# A nanobody against the Yersinia ruckeri alkaline proteinase inhibitor

Target, the alkaline proteinase inhibitor: SSLVLPKVGDLSGQWQLQLNVSGAKICDIELKNTPITPDLIWHASGDTDCLSQLLGSAPQGWRPTPDGIMLTDETGSAVAFFERAQNGYENTLPDDAGVIVLRRVQE

Starting nanobody: EVQLVESGGGLVQPGRSLTLSCAASGSISGYVLMGWYRQAPGKQRELVAAIIAGITKYADSVKGRFTISRDNAKNSIYLQMNSLRPEDTALYYCARLRLGRDNLDYWGQGTQVTVSS

The predicted pose of the binder on its target:
């Protein structure tokens, strides 16, 4: 069957980020349907302290890509990329260092 | 451009300790991973120790003997190596990581650790 490409409206909503180790905090993040730059970057917001610790900086924007979700700063520069995976979206760190999971919060 | 400079290597006898230092020429606060890798002659480079989002991780071969630490105010990370063994002989590299599509950003020049009688 054909792959259905996600739209901004299909990915917007409430999400959570977590490093996949015992005791790691869960960071809340909202992927908004409100553009920063029309057709290119949309607003993201969440727990700034948690997100900064987990990602190196707190994202202010996001965009879908054919293969995942890019979290960005306000200018569209990459903060973190999450590749489509079986149970959400993931950034797999090299050398078995860990996986950061981006997962939708249920309804 | 931020440079990473390793220091603290040397020749030591088995069972002794060394502290490796990695100094960055600029801020390291924006990087999710800072870590130490090593490469022995004829072997692949391997991760030795890393700090990932405030959580430390160690290779099984060094757990209990090595300790990594990070000092953002000094833009530095350290590797305390205790109970050194000949198998720890390698060129040790400091690395940093951002979470873009390419997660490994920069390597230092390395510092040699040789453990021999």
């Amino acid at each position: 069957s054909s792959l259905v490409l996600p739209k901004v409206g299909d990915l917007s909503g409430q999400w959570q980020l977590q490093l996949n180790v015992s005791g790691a905090k869960i960071c809340d993040i909202e992927l908004k349907n409100t553009p920063i730059t029309p057709d290119l970057i949309w607003h993201a917001s969440g727990d700034t302290d948690c997100l900064s610790q987990l990602l190196g900086s707190a994202p202010q924007g996001w965009r879908p890509t054919p293969d995942g979700i890019m979290l960005t700063d306000e200018t569209g520069s990459a903060v973190a990329f999450f590749e489509r995976a079986q149970n959400g979206y993931e950034n797999t760190l090299p050398d078995d260092a860990g996986v950061i999971v981006l997962r939708r919060v249920q309804e | 451009e931020v440079q990473l400079v390793e220091s603290g290597g040397g020749l030591v006898q088995p069972g002794r300790s060394l502290t490796l230092s990695c100094a960055a020429s600029g801020s390291i606060s924006g990087y999710v991973l800072m870590g130490w890798y090593r490469q022995a002659p004829g072997k692949q480079r391997e991760l030795v120790a890393a700090i990932i989002a405030g959580i430390t991780k160690y290779a099984d071969s060094v757990k209990g003997r090595f300790t990594i630490s990070r000092d953002n105010a000094k833009n530095s990370i350290y590797l305390q190596m205790n109970s050194l063994r000949p198998e720890d002989t390698a060129l040790y590299y400091c690395a940093r990581l951002r979470l873009g599509r390419d997660n490994l950003d920069y390597w230092g020049q390395g510092t040699q650790v040789t453990v021999s009688s």

The site was a hydrophobic surface formed by the target's helical L54 and L55 and its strand residues L19, A80, F81 and I100, bordered by loops at V21 to K25 and L93 to A97. The nanobody's CDR3 placed L99 among the hydrophobic residues, CDR2 reached both loops, and framework Y37 hydrogen-bonded to target D95.

Residues belong to the binder unless marked as the target's, and numbering is sequential along each chain, with no antibody scheme. All structures were modeled, and every verdict on binding is a prediction drawn from those models, not a measurement.

## The hydrophobic pocket and CDR2

The first variant combined G54Q, L99Y and G100I. Both glycines only grazed the target, whereas L99 sat in a pocket of target L55, A80 and I100, its backbone hydrogen-bonded to target F81 and N91. The set was predicted to be neutral and was not kept. The pose shifted: Y99 lay outside the pocket, the new isoleucine took its place, and Q54 hydrogen-bonded to target Q53. One aliphatic side chain apparently stood in for another.

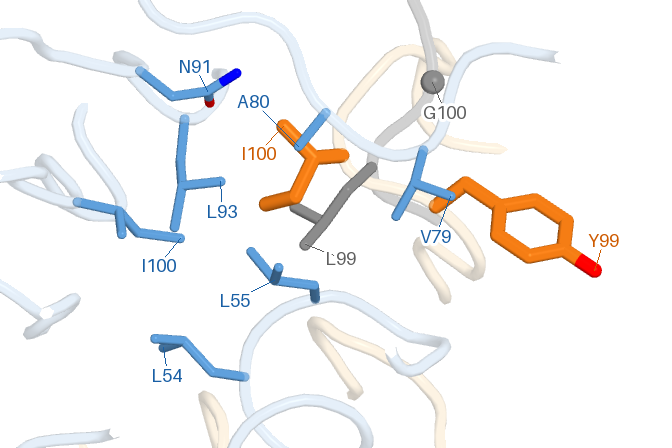
L99Y and G100I near target L55, A80 and I100, with the old binder laid onto the new pose, old side chains gray, new ones orange and target residues blue. Each close-up shows one of several predicted models, with close polar atoms joined by dashes; the description keeps to bonds found in a majority of the models.

Next came A53G, K57N and L99F. A53 had rested on target L54, K57 had hydrogen-bonded to the backbone of target D96, and L99 had filled the pocket. This variant underperformed in silico. It gave no reliable pose, so contacts could not explain the loss.

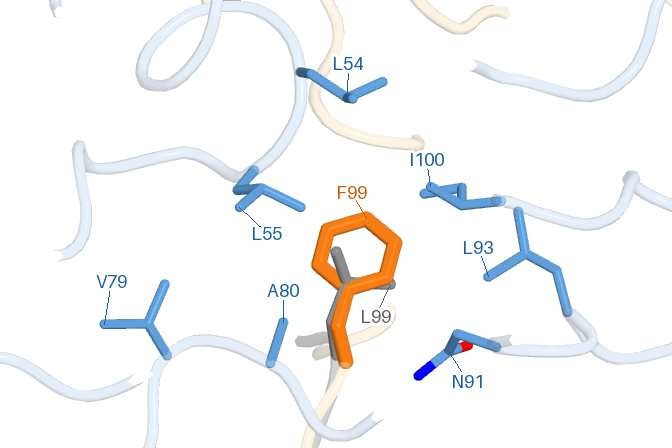
L99F with target L55, A80 and I100.

I52V and L97M changed residues lying against target L93 and A97, and target P94, respectively. The prediction was essentially unchanged. V52 touched target L19 instead, and M97 added target L93, which suggested an even trade of hydrophobic contacts.

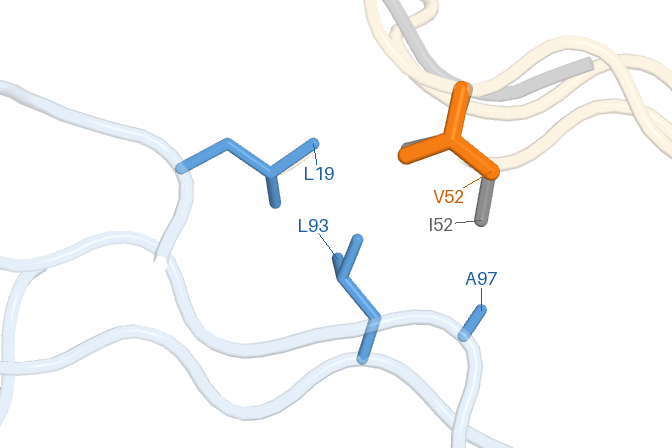
I52V with target L19, L93 and A97.

I55Y, made alone, replaced an isoleucine that leaned on target V21. It outperformed the starting design in silico and became the running best. The tyrosine kept that contact, reached target A24 and hydrogen-bonded to the backbone of target K25. A long ring with a polar tip probably suited a loop offering both small hydrophobic side chains and exposed backbone.

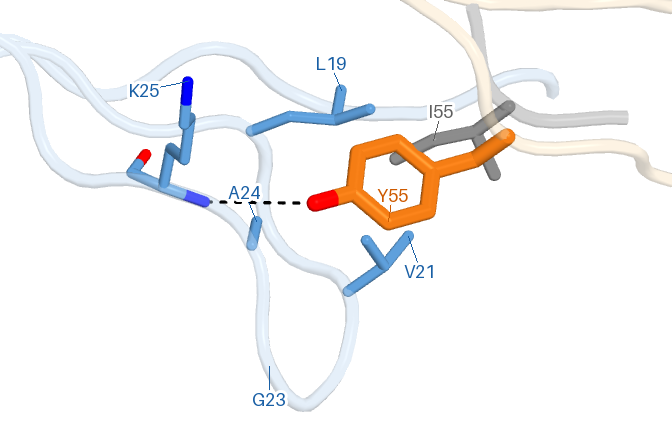
I55Y with target V21, A24 and K25.

## Around target L93 and P94

L33Y, L97F and D105L came together. L33 had no stable partner, L97 lay on target P94, and D105 only brushed that proline. The combination was predicted to be beneficial, and all three were carried forward. Y33 and F97 both met target L93, while F97 and L105 covered target P94. Better burial of this nonpolar stretch was the likely gain, though no single mutation could be credited.

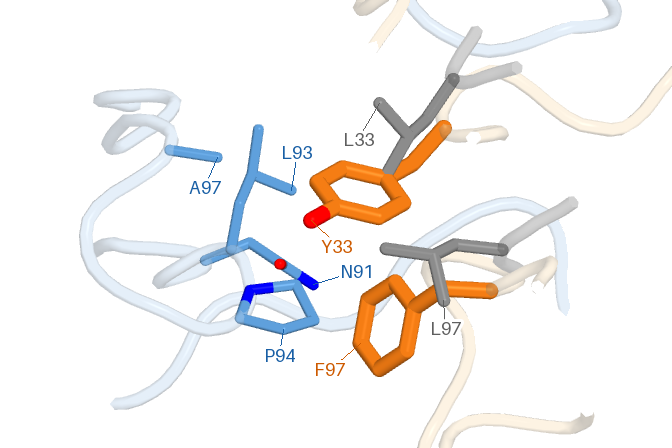
L97F and L33Y with target L93 and P94.

In S29T, V32Y and Y33A, the old residues had skimmed target G56, rested on target L55 and G56, and touched target L93, respectively. The variant came out level with the running best in silico. Y32 spread over target S52, Q53 and G56, but A33 made no lasting contact and L99 lost its backbone hydrogen bonds. Gains and losses may have cancelled.

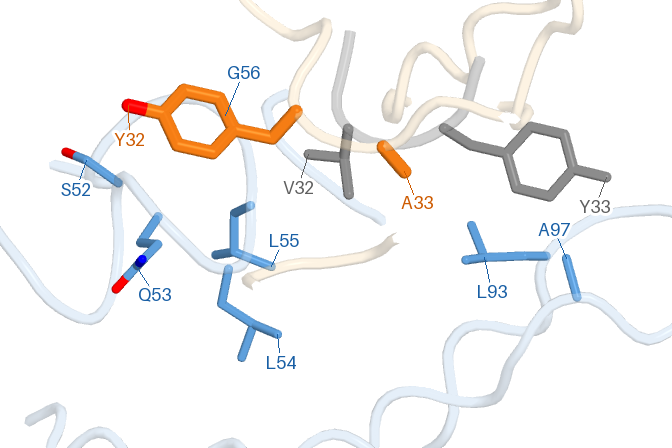
V32Y and Y33A with target S52, Q53, G56 and L93.

Y33W, I52Y and R101H followed. Y33 had touched target L93, I52 had touched target L19 and A97, and R101 had formed a salt bridge with target D67. Together they were expected to hurt. W33 added target P94 and Y52 reached target L54, L93 and I100, while H101 held target D67 by a hydrogen bond. Losing the salt bridge, or crowding A53 off target L54, may have outweighed the added packing.

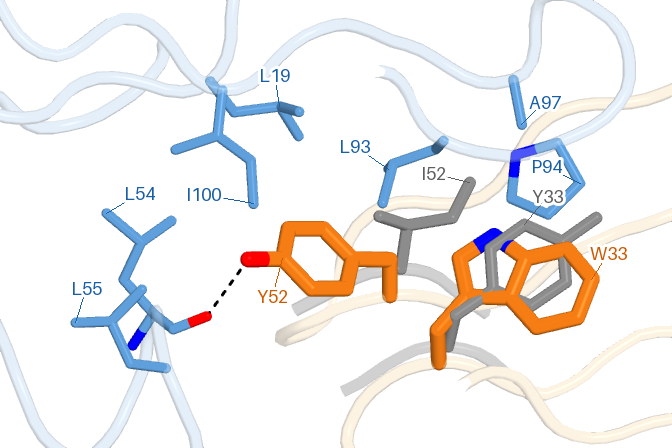
I52Y and Y33W with target L19, L54, L93 and P94.

Another variant carried K57A, F97L and G100L. K57 had engaged target D96 and A97, F97 had covered target L93 and P94, and G100 had grazed target F81 and N91. It underperformed in silico. A57 lost its hold, L97 kept only target P94, and the backbone bond to target N91 passed from L99 to L100. Shortening two side chains that gripped the same loop was the probable cost.

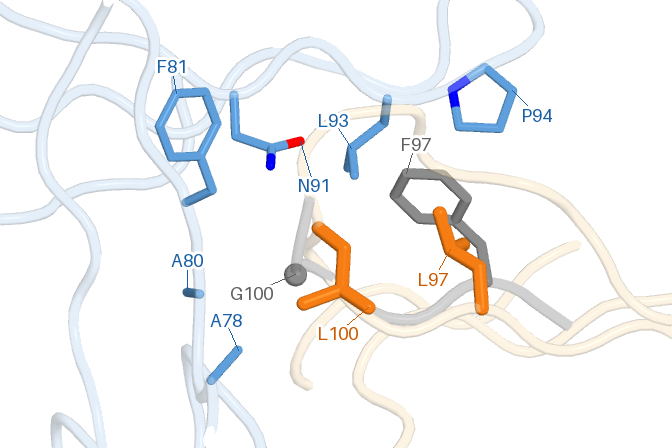
G100L and F97L with target F81, N91, L93 and P94.

Y33L and G100L replaced the ring on target L93 and the glycine near target F81 and N91. The pair was predicted to be neutral. L33 still reached target L93 and L100 made only glancing contacts, although F97 slipped off target P94. This tolerance pointed toward K57A or F97L as the source of the preceding loss.

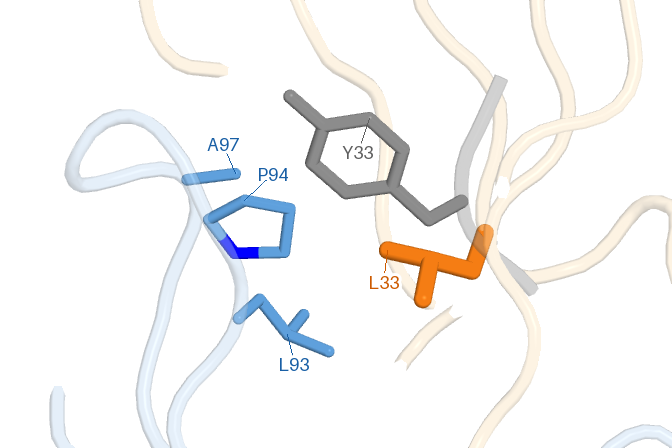
Y33L with target L93, P94 and A97.

## CDR3 and the rim of the site

R101P alone removed an arginine that hydrogen-bonded to target T65, paired with target D67 and lay across target F81. It was predicted to be deleterious. The proline settled on target A78, and L99 lost its backbone bond to target F81 as G100 gained one to target V79. Both the missing polar contacts and the altered loop may have contributed.

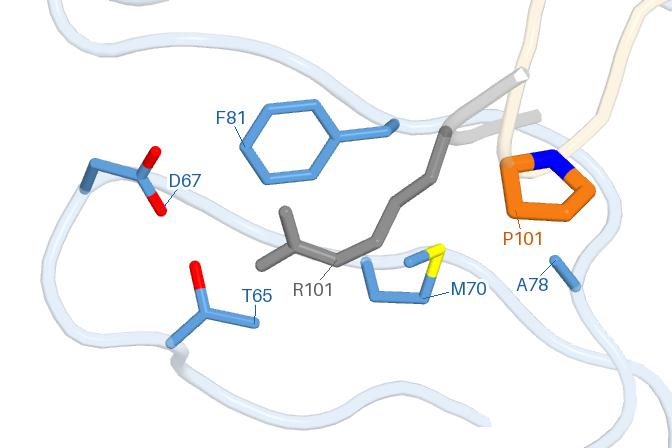
R101P with target T65, D67, A78 and F81.

Y33L and G100L were then joined by Y55V, at a tyrosine lying on target L19 and A24. This variant probably underperformed in silico. V55 touched target L19 and V21 but fell short of target A24, and L33 lost target L93. Since the other two mutations had been neutral as a pair, the short valine was the likeliest cause.

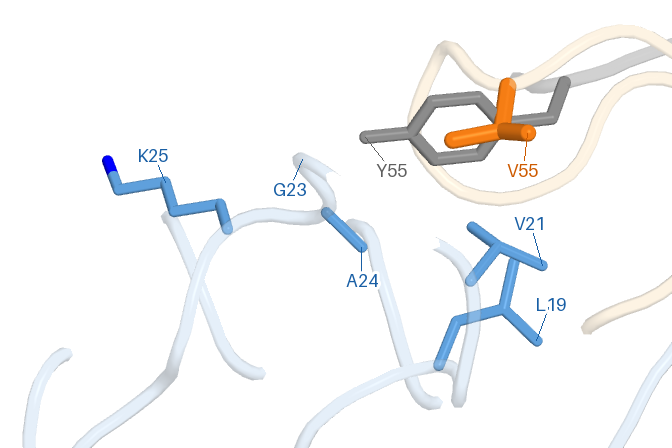
Y55V with target L19, V21 and A24.

R98G and L104N altered two CDR3 residues with no persistent target contact. The pair was expected to help, and both entered the running best. Neither new residue engaged the target, and the only gain was framework L47 against target A97. The contacts did not really explain this result; an effect on loop conformation was possible.

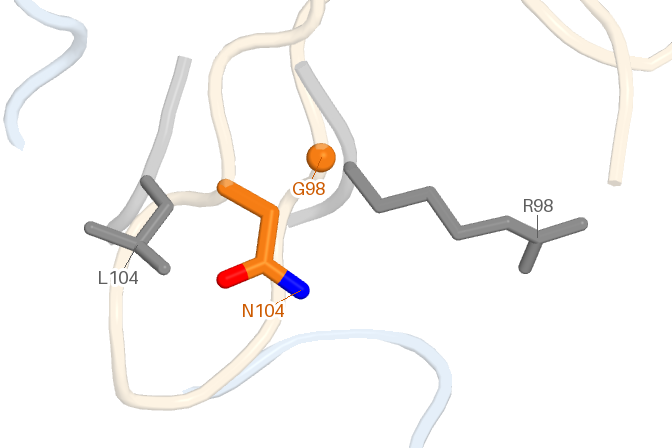
R98G and L104N, with no target residue close enough to draw.

V32L, Y55S and L99I changed the valine on target L55 and G56, the tyrosine spanning target L19 to K25, and the pocket leucine. The set was predicted to be deleterious. L32 moved toward target Q53 and L54, S55 scarcely reached the target, and I99 kept its backbone bonds but lost target I100. Thinner packing at both loop and pocket was a plausible reason.

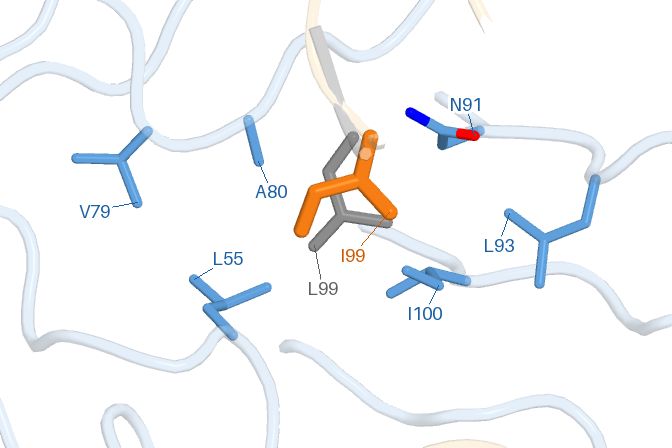
L99I with target L55, A80 and I100.

N103H replaced an asparagine that by then only skirted target N91 and P94. It made no appreciable predicted difference. The histidine stayed just as loosely placed, near target E83, N91 and T92, consistent with a peripheral position.

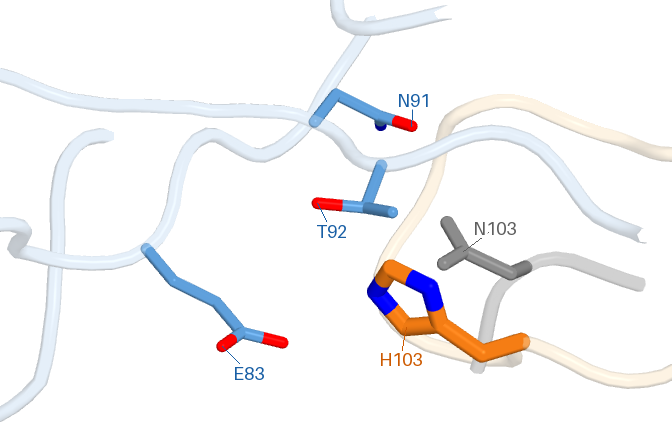
N103H with target E83, N91 and T92.

## The pocket and its flanks

I52F and L99I changed the residue on target L19 and the one in the pocket. The pair was predicted to be deleterious, with some doubt. F52 added target L93 and A97, but Y33 lost target L93 and a backbone hydrogen bond it had formed to target L54. I99 again missed target I100, suggesting that isoleucine's branching fitted less well from this position.

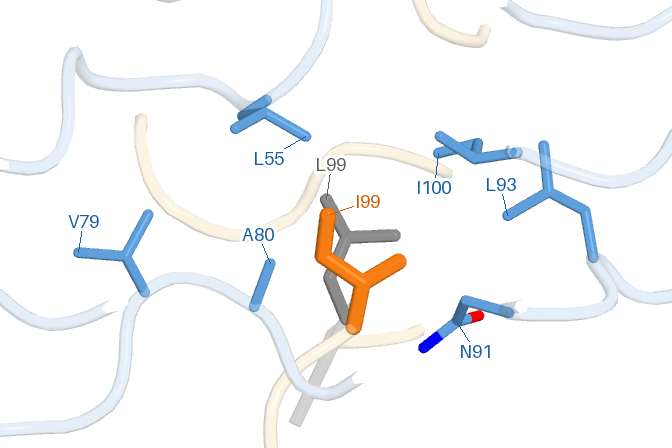
L99I with target L55, A80, N91 and I100.

V32Y, L99Y and L105W put aromatics where smaller residues had met target L55 and G56, the pocket, and target P94. The variant underperformed by a wide margin in silico, and no trustworthy pose emerged. V32Y had been tolerated earlier. So had L99Y, but with an isoleucine next door to fill the pocket; its absence may have mattered here, as may W105.

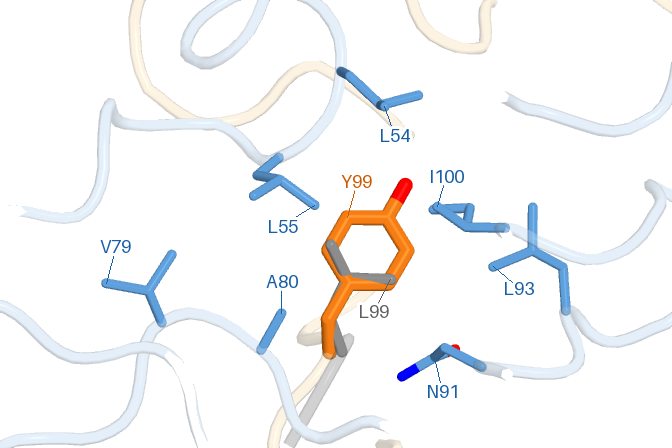
L99Y with target L55, A80 and I100.

V32P, R101P and D102G came next. V32 had lain on target L55 and G56, R101 had paired with target D67 while covering target M70 and F81, and D102 had no stable partner. This variant outperformed the running best in silico and replaced it. P32 kept the valine's contacts, P101 stayed on target M70 and F81 without the salt bridge, and G102 remained free. Since R101P alone had been predicted to hurt, context evidently mattered: glycine at 102, or the one acquired at 98, may have let the loop accommodate proline without disturbing L99.

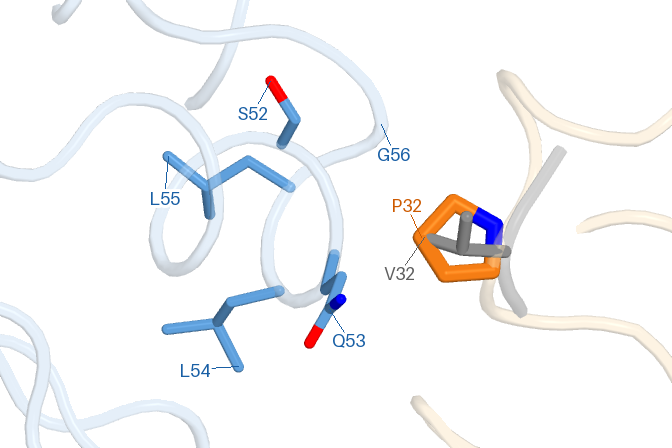
V32P with target L55 and G56.

K57Y and L99W replaced the lysine on target D96 and A97 and the pocket leucine. They were expected to hurt severely. Y57 lost the hydrogen bond and hardly met the loop. W99 still contacted the pocket and bonded to the backbone of target L55, but the backbone bonds to target F81 and N91 were gone. The indole was probably too bulky to let CDR3 lie against the strand.

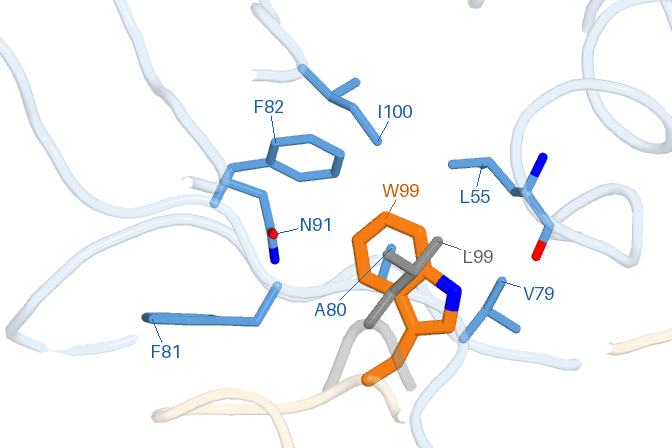
L99W with target L55, V79, A80, F81 and N91.

Y55L, F97L and G98M changed the tyrosine on target L19, V21 and A24, the phenylalanine on target L93, P94 and A97, and a glycine just within reach of target L93. The variant underperformed in silico. L55 in the binder made only faint contacts, L97 kept just target P94, and M98 found no partner. Leucine seemingly lacked the reach of either ring.

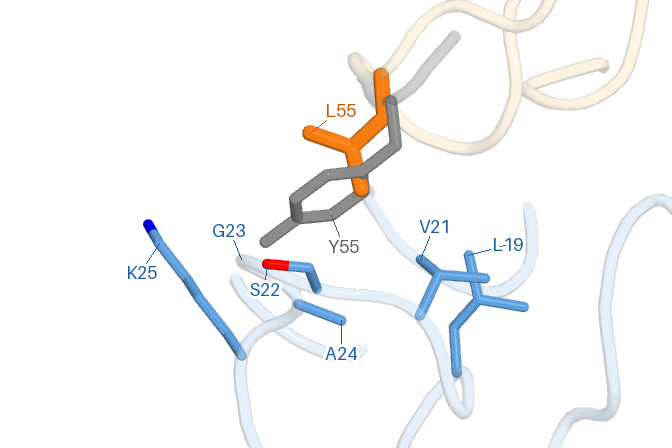
Y55L with target L19, V21 and A24.

## What this target wants from a binder

The overall best design carried V32P, L33Y, I55Y, L97F, R98G, R101P, D102G, L104N and D105L. It far outperformed the start in silico, with a confidently modeled interface.

Its sequence: EVQLVESGGGLVQPGRSLTLSCAASGSISGYPYMGWYRQAPGKQRELVAAIIAGYTKYADSVKGRFTISRDNAKNSIYLQMNSLRPEDTALYYCARFGLGPGNNLYWGQGTQVTVSS

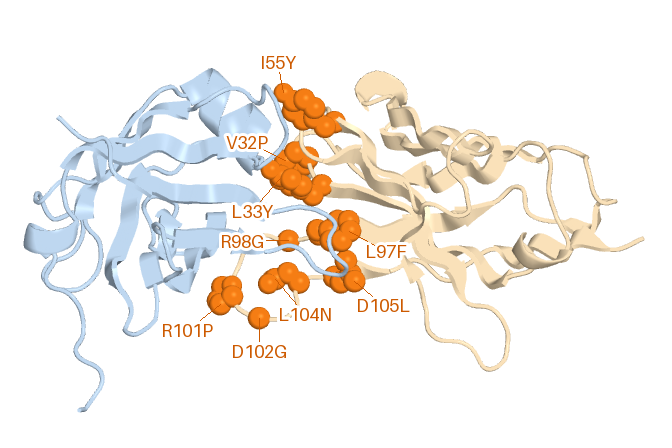
The final complex, with the target pale blue, the binder pale orange and side chains that differ from the start as orange spheres.

The predictions favored leucine at 99, seated among target L55, A80 and I100 with its backbone bonded to target F81 and N91. They also favored tyrosine at 55 against target L19, V21 and A24, and phenylalanine at 97 over target L93 and P94. Y33 added packing nearby, though that position was more forgiving. Y37, never mutated, and K57 supplied hydrogen bonds to target D95 and the backbone of target D96. Compact nonpolar residues suited 32 and 101, but proline at 101 was favored only with other changes, including nearby glycines.

The predictions argued against shrinking 55 or 97, replacing K57, placing aromatics at 52, and putting isoleucine or a ring at 99, unless a neighbor refilled the pocket. Most of these lessons came from combined mutations and remained inferences. Across them, added bulk was favored where it covered the target's loops while leaving CDR3 seated against the strand.